The target is a response regulator transcription factor from an Actinomycetes bacterium.

Target sequence: MADLTPVNVLIAEDHPLFAESVEALLSSEKKIRVIGRAENGEEAARLASDLRPDVVLMDISMPVLDGFEAARQIREALPDTCILFLTGSNSPADLEQADAAGASGYVTKDRIATELVDAIFDAASC

Starting nanobody, numbered sequentially along the chain: DVQLVESGGGLVQPGGSLRLSCAASESIFKDYSMAWYRQGPGEQRELVAVILDIGIAVYADSVKGRFTISRDNAKNMVYLLMSNLRPEDTAVYYCNRLEREPWGQGTQVTVSS

Modelled complex:
């Protein structure tokens, strides 16, 4: 990743306080720019097409269109956009579905402050 | 397995204050972001405040300026200091690792004259 160009991030999370927490965390990172927020999987796919982020932070449990299906649609339409899942669970079933959806990784919601920034940079190299 | 025990609830008059405590059973508490939720009568559980493991705190609009979330990683404790309490703050309050099972039993806060 080039030091002069920030990683553009779209947040797809239906819970506004958690989305605000993620934005607050990322606002201190000069090399990351949050360029939009989606509240469901269908909106995430639409905004990804419009905004063409480098990384989508995707909650797997969203209304309308779940995060796994939204990720598949985004990866098909935008192969340069990388997916990083946010999850409340690290079950083996969720990990398999994340891989099947073409994800570059995942982070549990309770570890975002420790892991998210590094995971975004790692995912941006997909 | 991390067990979470909430305490510090009680009956308080409007305008009063309470400090809720959340004790964790394991020493790796410092690596986790934590939150307080509340559930009023007949309502869904709602997120009230989040504290990241690096100390950044975020609050629901309904409690900004009145509630303060904090953590003491050496003691494996998270706190919610509630000030200027109102009847609409009446709820069972839960701490959690951001939607991770299992949930604790919570602690009842009742604001009544």
């Amino acid at each position: 990743m080039a030091d002069l160009t920030p990683v553009n991030v779209l947040i797809a999370e239906d819970h506004p306080l958690f989305a605000e927490s993620v934005e607050a965390l990322l606002s201190s990172e000069k090399k990351i720019r949050v360029i939009g927020r989606a509240e469901n999987g269908e909106e995430a796919a639409r905004l990804a097409s419009d905004l063409r982020p480098d990384v989508v932070l995707m909650d797997i449990s969203m209304p309308v269109l779940d995060g796994f299906e939204a990720a598949r649609q985004i990866r098909e339409a935008l192969p340069d956009t990388c997916i990083l899942f946010l999850t409340g669970s690290n079950s083996p079933a969720d990990l398999e579905q994340a891989d099947a959806a073409g994800a570059s990784g995942y982070v549990t919601k309770d570890r975002i402050a420790t892991e998210l920034v590094d995971a975004i940079f790692d995912a941006a190299s997909c | 397995d991390v067990q979470l025990v909430e305490s510090g609830g009680g009956l308080v008059q409007p305008g009063g204050s309470l400090r809720l405590s959340c004790a964790a059973s394991e020493s790796i508490f410092k690596d986790y972001s934590m939150a307080w939720y509340r559930q009023g009568p007949g309502e869904q559980r709602e997120l009230v405040a989040v504290i990241l493991d690096i100390g950044i705190a975020v609050y629901a609009d309904s409690v900004k300026g009145r509630f303060t979330i904090s953590r003491d990683n050496a003691k494996n404790m998270v706190y919610l200091l509630m000030s200027n309490l109102r009847p609409e703050d009446t709820a069972v309050y839960y701490c959690n690792r951001l939607e991770r099972e299992p949930w604790g039993q919570g602690t009842q806060v009742t604001v009544s004259s």

All structures and outcomes here were computed, and none was confirmed by experiment.

## Mutant 1

The binder received D31E and S33A in CDR1, V50L in CDR2 and E99D in CDR3. The starting design had no reliable pose, so the old residues' contacts were unknown. There was reason to expect stronger binding, and this mutant became the running best.

Glu31 formed a salt bridge with the target's Arg111, and Ala33 lay against target Asp110, their backbones hydrogen-bonded. Leu50 grazed target Phe18 and Ser21, while Asp99 found no lasting partner. The CDR1 contacts may have anchored the binder, but no swap was tested alone.

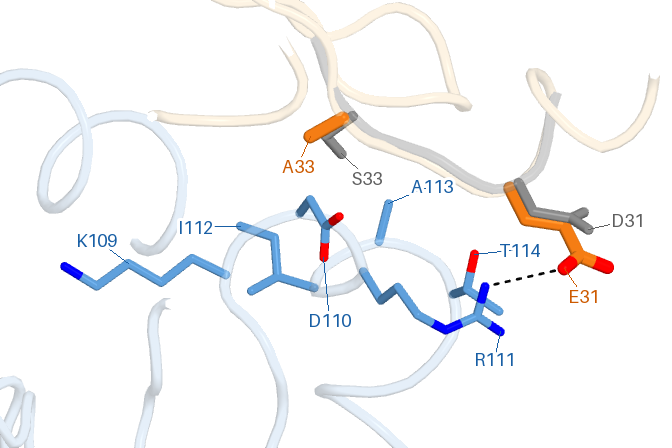
S33A and D31E beside target Lys109 through Thr114, with old side chains gray, new ones orange and target residues blue. Dashes in these pictures mark polar contacts in a single prediction; only those that persist from model to model count as bonds in the text.

## Mutant 2

Y32W enlarged a CDR1 ring that rested on the target's Asp110 and Arg111. Put simply, the binder was predicted to stick about as before, and the swap was not kept. Tryptophan only brushed Asp110, suggesting that close packing here mattered little.

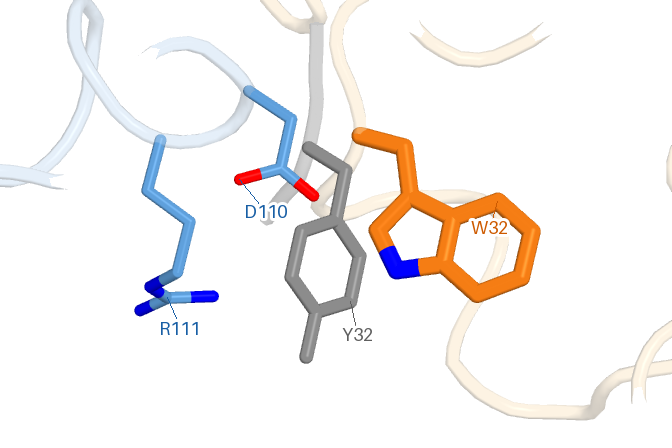
Y32W beside target Asp110 and Arg111.

## Mutant 3

I54L, I56F and V58L changed CDR2 residues that touched the target's helices: Ile54 at Ala113, Ile56 at Ala24 and Leu25, and Val58 at Leu17, Glu20 and Ser21. In CDR3, R100M replaced an arginine that bonded to the target's Gly88 backbone and paired with Asp110.

With these swaps introduced, predicted affinity fell sharply. No dependable pose remained, and the loss could not be assigned to one swap.

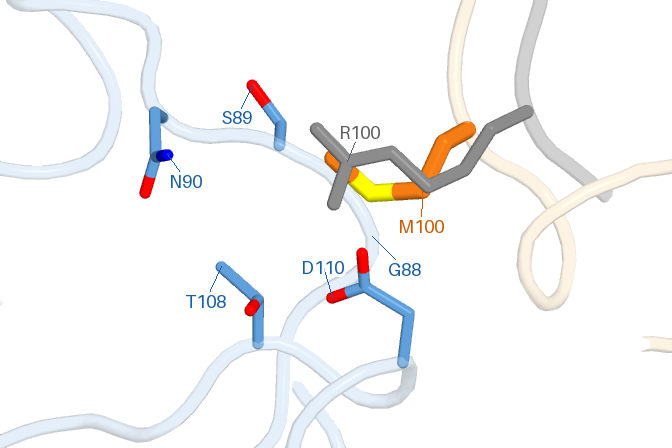
R100M near target Gly88, Ser89 and Asp110.

## Mutant 4

R97A shortened a CDR3 arginine that lay against the target's Asp110 and formed a salt bridge with it. Bearing this swap, the binder was predicted to bind far less strongly, and its pose became uncertain. Alanine probably left too little side chain to support the loop beside Asp110.

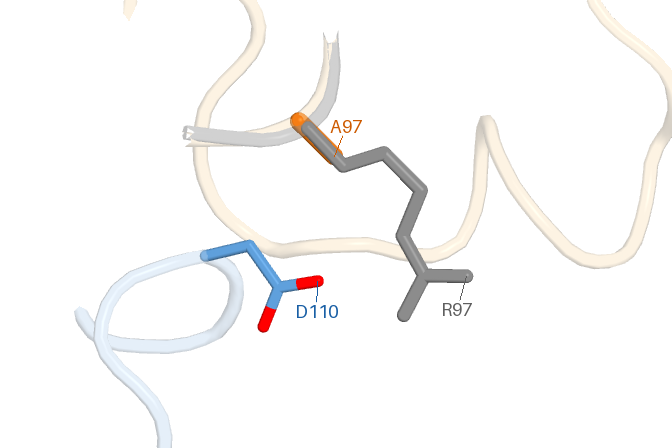
R97A laid onto the earlier design's pose, beside target Asp110.

## Mutant 5

This mutant combined Y32H, I54M, I56Q and L98W. Tyr32 had touched target Asp110 and Arg111, the isoleucines target Ala113, Ala24 and Leu25, and CDR3's Leu98 target Phe18, Lys109 and Asp110. With all four in place, the binder was expected to bind much worse and had no credible pose. Polar glutamine facing a hydrophobic patch was one possible cause.

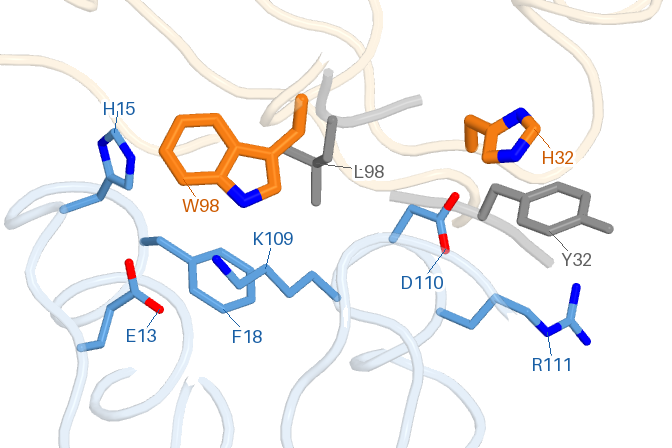
L98W and Y32H near target Phe18, Lys109, Asp110 and Arg111.

## Mutant 6

D53T, V58H and Y59M in CDR2 accompanied L98H. Asp53 had hydrogen-bonded to target Thr114, Val58 had covered target Leu17, Glu20 and Ser21, and Tyr59 had skimmed that same leucine. Leu98 had sat against target Phe18, Lys109 and Asp110.

There was reason to expect much weaker binding. No pose could be trusted, perhaps because two polar rings had replaced hydrophobic packing residues.

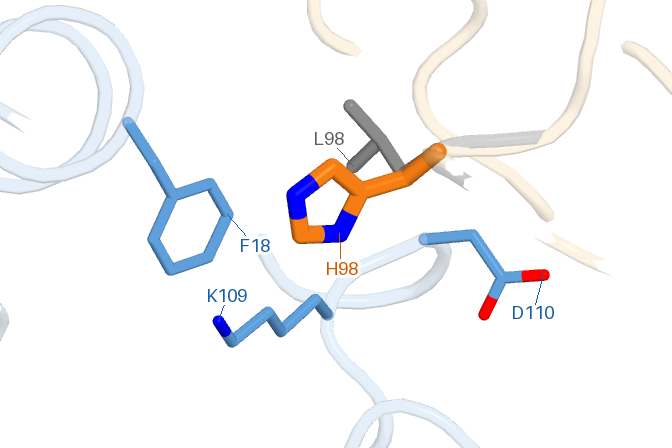
L98H laid onto the earlier design's pose, near target Phe18, Lys109 and Asp110.

## Mutant 7

E31G and Y32K altered the binder's contacts with target Arg111 and Asp110. L52F replaced a CDR2 leucine touching target Leu25, Ile112 and Ala113, and I56S an isoleucine touching target Ala24 and Leu25. Put simply, the binder was predicted to stick far less tightly. The pose was unresolved, possibly because both the salt bridge and the helix packing were disturbed.

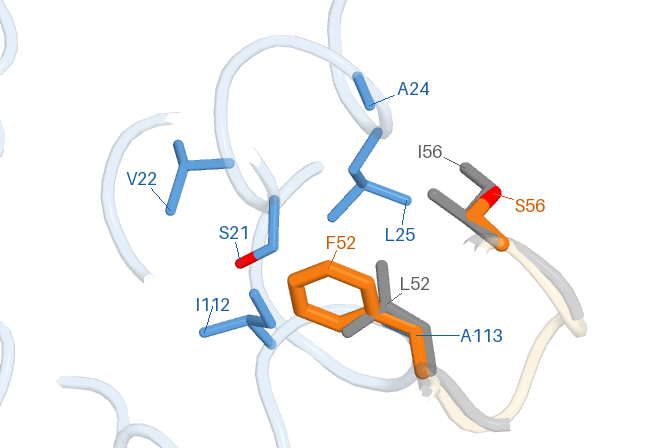
L52F and I56S laid onto the earlier design's pose, near target Ala24, Leu25, Ile112 and Ala113.

## Mutant 8

L52P, I56K and V58I changed three residues lying on the target's helices, and L98F changed the leucine beside target Phe18, Lys109 and Asp110. With these introduced, computed affinity dropped steeply, leaving no reliable pose. Proline may have distorted CDR2, or lysine may have suited target Ala24 and Leu25 poorly.

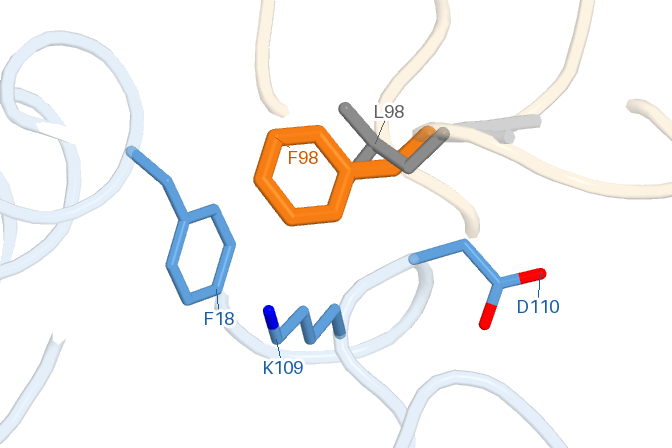
L98F laid onto the earlier design's pose, near target Phe18, Lys109 and Asp110.

## Mutant 9

Y32M replaced the ring on target Asp110 and Arg111, and R97N replaced an arginine paired with that aspartate. Bearing both, the binder had roughly unchanged predicted strength, and the running best stayed.

Met32 kept both contacts, while Asn97 only grazed Asp110. The salt bridge thus seemed dispensable, at least alongside Met32. The contacts did not explain why asparagine fared so much better than alanine.

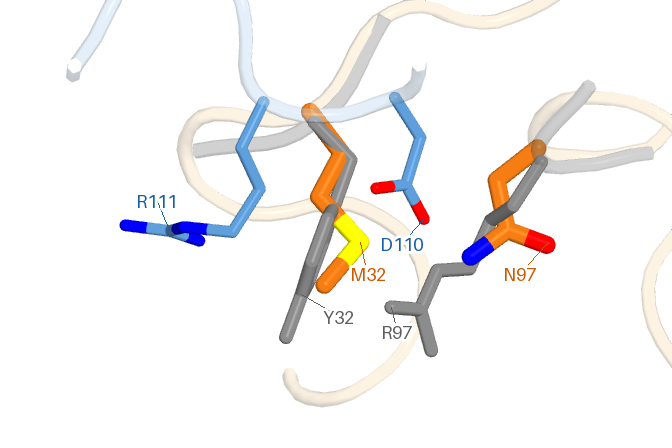
Y32M and R97N beside target Asp110 and Arg111.

## Mutant 10

E31Y and Y32F changed the pair facing target Arg111 and Asp110, while L52I and I56T changed the pair around target Leu25. With these in place, the binder was expected to bind far worse, and no convincing pose emerged. Losing Glu31's charge or Ile56's hydrophobic bulk could have been responsible.

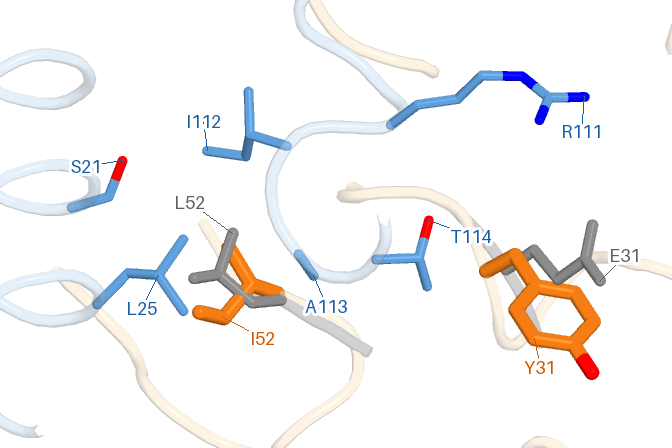
L52I and E31Y near target Leu25, Arg111, Ile112 and Ala113.

## Mutant 11

D53Y and R97Y put tyrosines in place of the residues bonded to target Thr114 and Asp110, respectively. There was reason to expect weaker binding. The pose was uncertain, and either bulky ring may have fitted its polar site poorly.

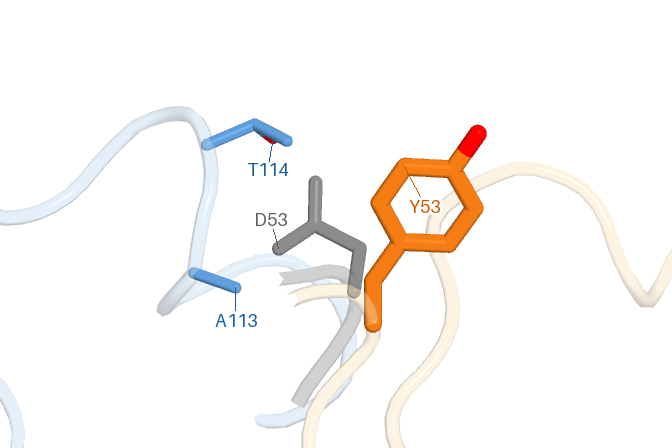
D53Y beside target Ala113 and Thr114.

## Mutant 12

L98V trimmed the CDR3 leucine touching target Phe18, Lys109 and Asp110. Put simply, the binder was predicted to stick more tightly, and this mutant became the running best.

Valine kept the Phe18 and Lys109 contacts but left Asp110, and the binder's Asp99 gained a salt bridge with Lys109. Valine probably let the loop settle where those opposite charges could meet.

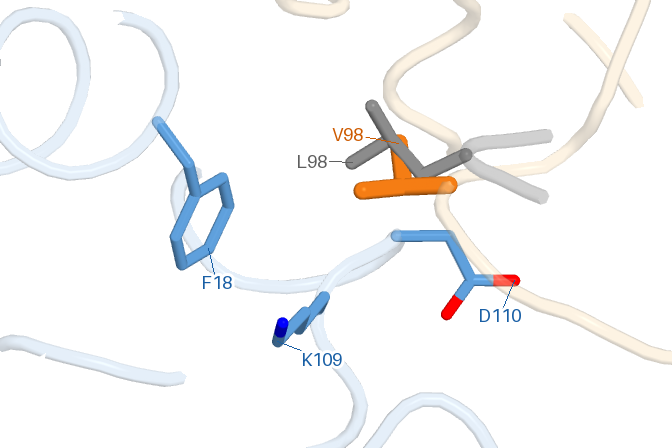
L98V beside target Phe18, Lys109 and Asp110.

## Mutant 13

I54P replaced the CDR2 isoleucine resting on target Ala113. With proline introduced, predicted affinity held about steady, and the swap was not retained at this stage. Pro54 made no stable contact, while the binder's Ile56 gained packing against target Leu25, possibly offsetting the loss.

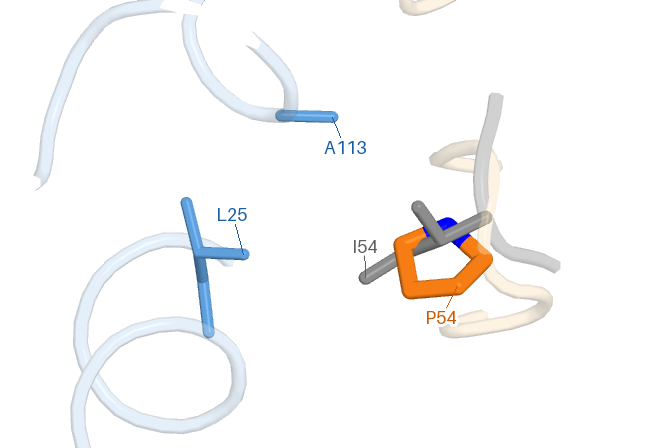
I54P near target Leu25 and Ala113.

## Mutant 14

E31D, A33P, V98F and R100Q came together. On the target, Glu31 had paired with Arg111, Ala33 and Arg100 had engaged Asp110, and Val98 had touched Phe18 and Lys109. Bearing these swaps, the binder was predicted to bind about as strongly, so the running best stood.

Asp31, Pro33 and Gln100 made only light contacts, and Arg97 lost its salt bridge too. Phe98, however, reached target His15 as well as Phe18 and Lys109, while Tyr32, Leu52 and Ile56 gained packing on target Lys109, Ser21 and Leu25, respectively. Packing may have compensated for the lost polar bonds.

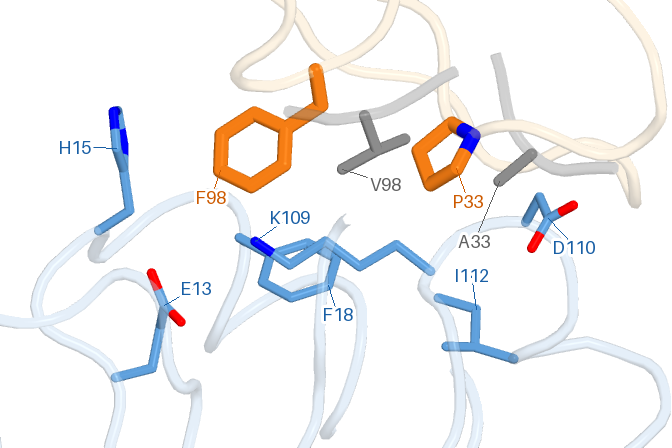
V98F and A33P near target His15, Phe18, Lys109, Asp110 and Ile112.

## Mutant 15

D53M removed the hydrogen bond to target Thr114, and Y59K replaced a ring that skimmed target Leu17. With both in place, the binder was expected to bind worse.

Met53 merely leaned on Thr114, Lys59 still skimmed Leu17, and the binder's Ile54 lost its contact with target Ala113. The changes around position 53 seemed the likelier cause, though they were not isolated.

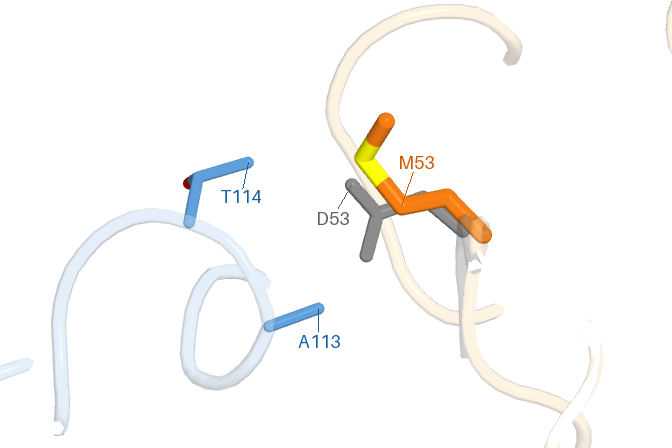
D53M beside target Ala113 and Thr114.

## Mutant 16

I54P again replaced the residue on target Ala113, now with R100Y, which replaced an arginine paired with target Asp110. There was reason to expect stronger binding, and both swaps entered the running best.

Tyr100 settled against target Ser89, while Pro54 had no steady partner. Leu52, Ile56 and Asp99 gained packing on target Ser21, Leu25 and Lys109, respectively. Since I54P alone had been neutral, tyrosine probably supplied the gain, perhaps with proline's help, by laying a broad ring against the target's loop.

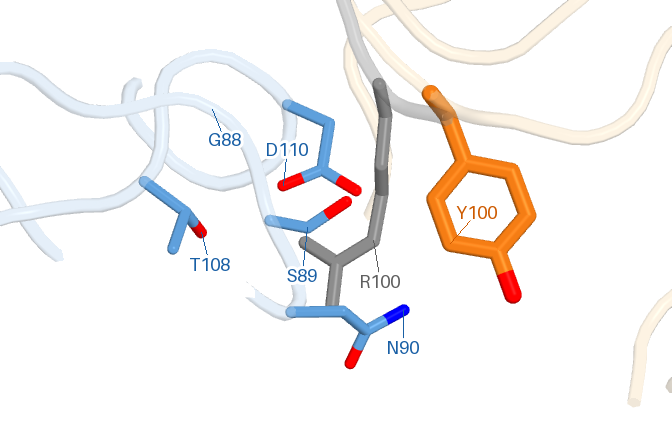
R100Y near target Gly88, Ser89, Asn90 and Asp110.

## Mutant 17

Y59S shortened the residue skimming target Leu17, and Y100H changed the ring on target Ser89. Put simply, the binder was predicted to stick much as before, and neither swap was kept.

Ser59 brushed target Leu17 and Glu20, His100 hydrogen-bonded to Ser89, and Leu52 gained contact with target Leu25. Either ring appeared to suit position 100.

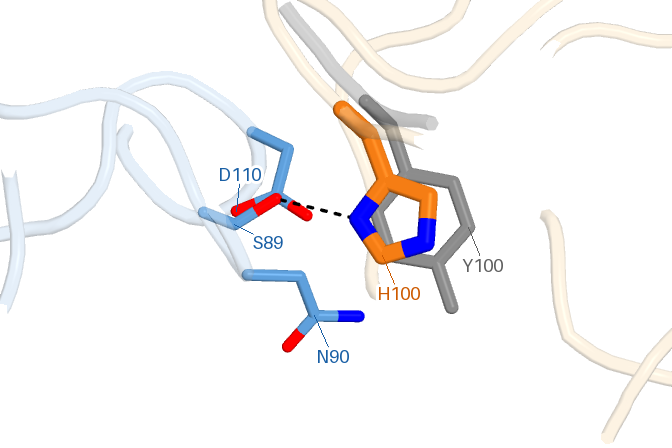
Y100H near target Ser89, Asn90 and Asp110.

## Mutant 18

D53Y replaced an aspartate that now only grazed target Ala113, and I56L reshaped the residue on target Ala24 and Leu25. With these introduced, predicted affinity fell sharply.

Tyr53 lightly touched target Ala113 and Thr114, and Leu56 kept Ala24 but lost Leu25. Tyr32 gained a hydrogen bond to target Arg111. Poorer helix packing may have contributed, but the contacts did not fully explain so large a drop.

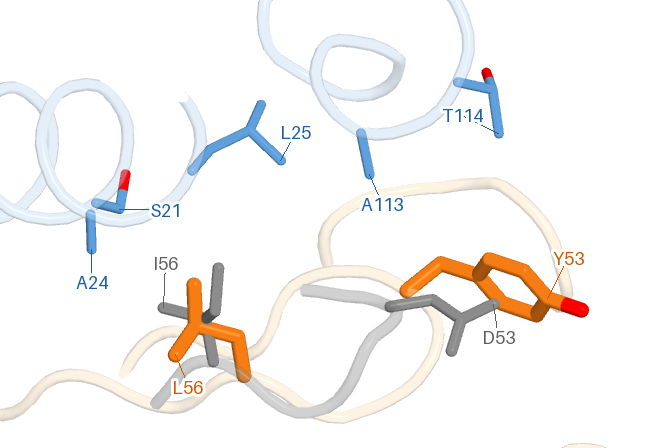
I56L and D53Y near target Ala24, Leu25, Ala113 and Thr114.

## What the predictions favored

Mutant 16 was the best overall, carrying D31E, S33A, V50L, I54P, L98V, E99D and R100Y. It was predicted to bind far better than the start, with a moderately confident interface.

Final sequence: DVQLVESGGGLVQPGGSLRLSCAASESIFKEYAMAWYRQGPGEQRELVALILDPGIAVYADSVKGRFTISRDNAKNMVYLLMSNLRPEDTAVYYCNRVDYEPWGQGTQVTVSS

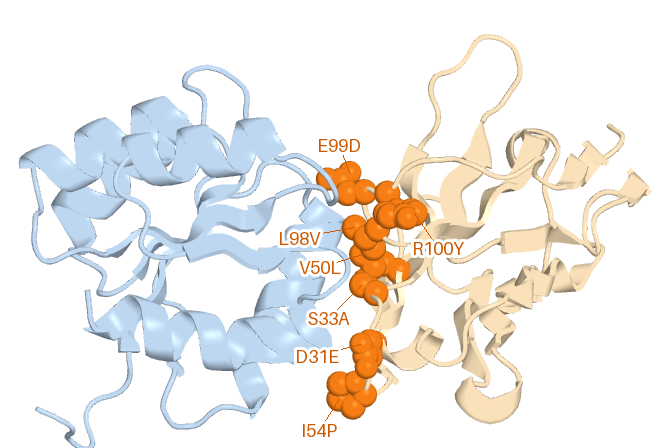
The whole final complex, with the target pale blue, the binder pale orange and side chains that differ from the start as orange spheres.

Against the target's charged loop, the predictions favored acidic residues at binder positions 31 and 99, facing Arg111 and Lys109. Ala33, Tyr32 and Arg97 gathered around target Asp110. Position 32 tolerated other large side chains, and some salt bridges could be traded away. Valine at 98 suited target Phe18, and a ring at 100 suited target Ser89.

Against the target's helices, the favored side chains were aliphatic. Framework Leu47 met target Leu17 and nearby His15, Leu50 and Leu52 met Ser21, and Leu52 also reached Ile112. Ile56 covered target Ala24 and Leu25, and Val58 covered Leu17, Glu20 and Ser21. Positions 54 and 59 appeared more forgiving.

The predictions argued against alanine at 97 and against replacing Leu52, Asp53, Ile56 or Val58. Every mutant altering one of those four fared worse, although none was changed alone.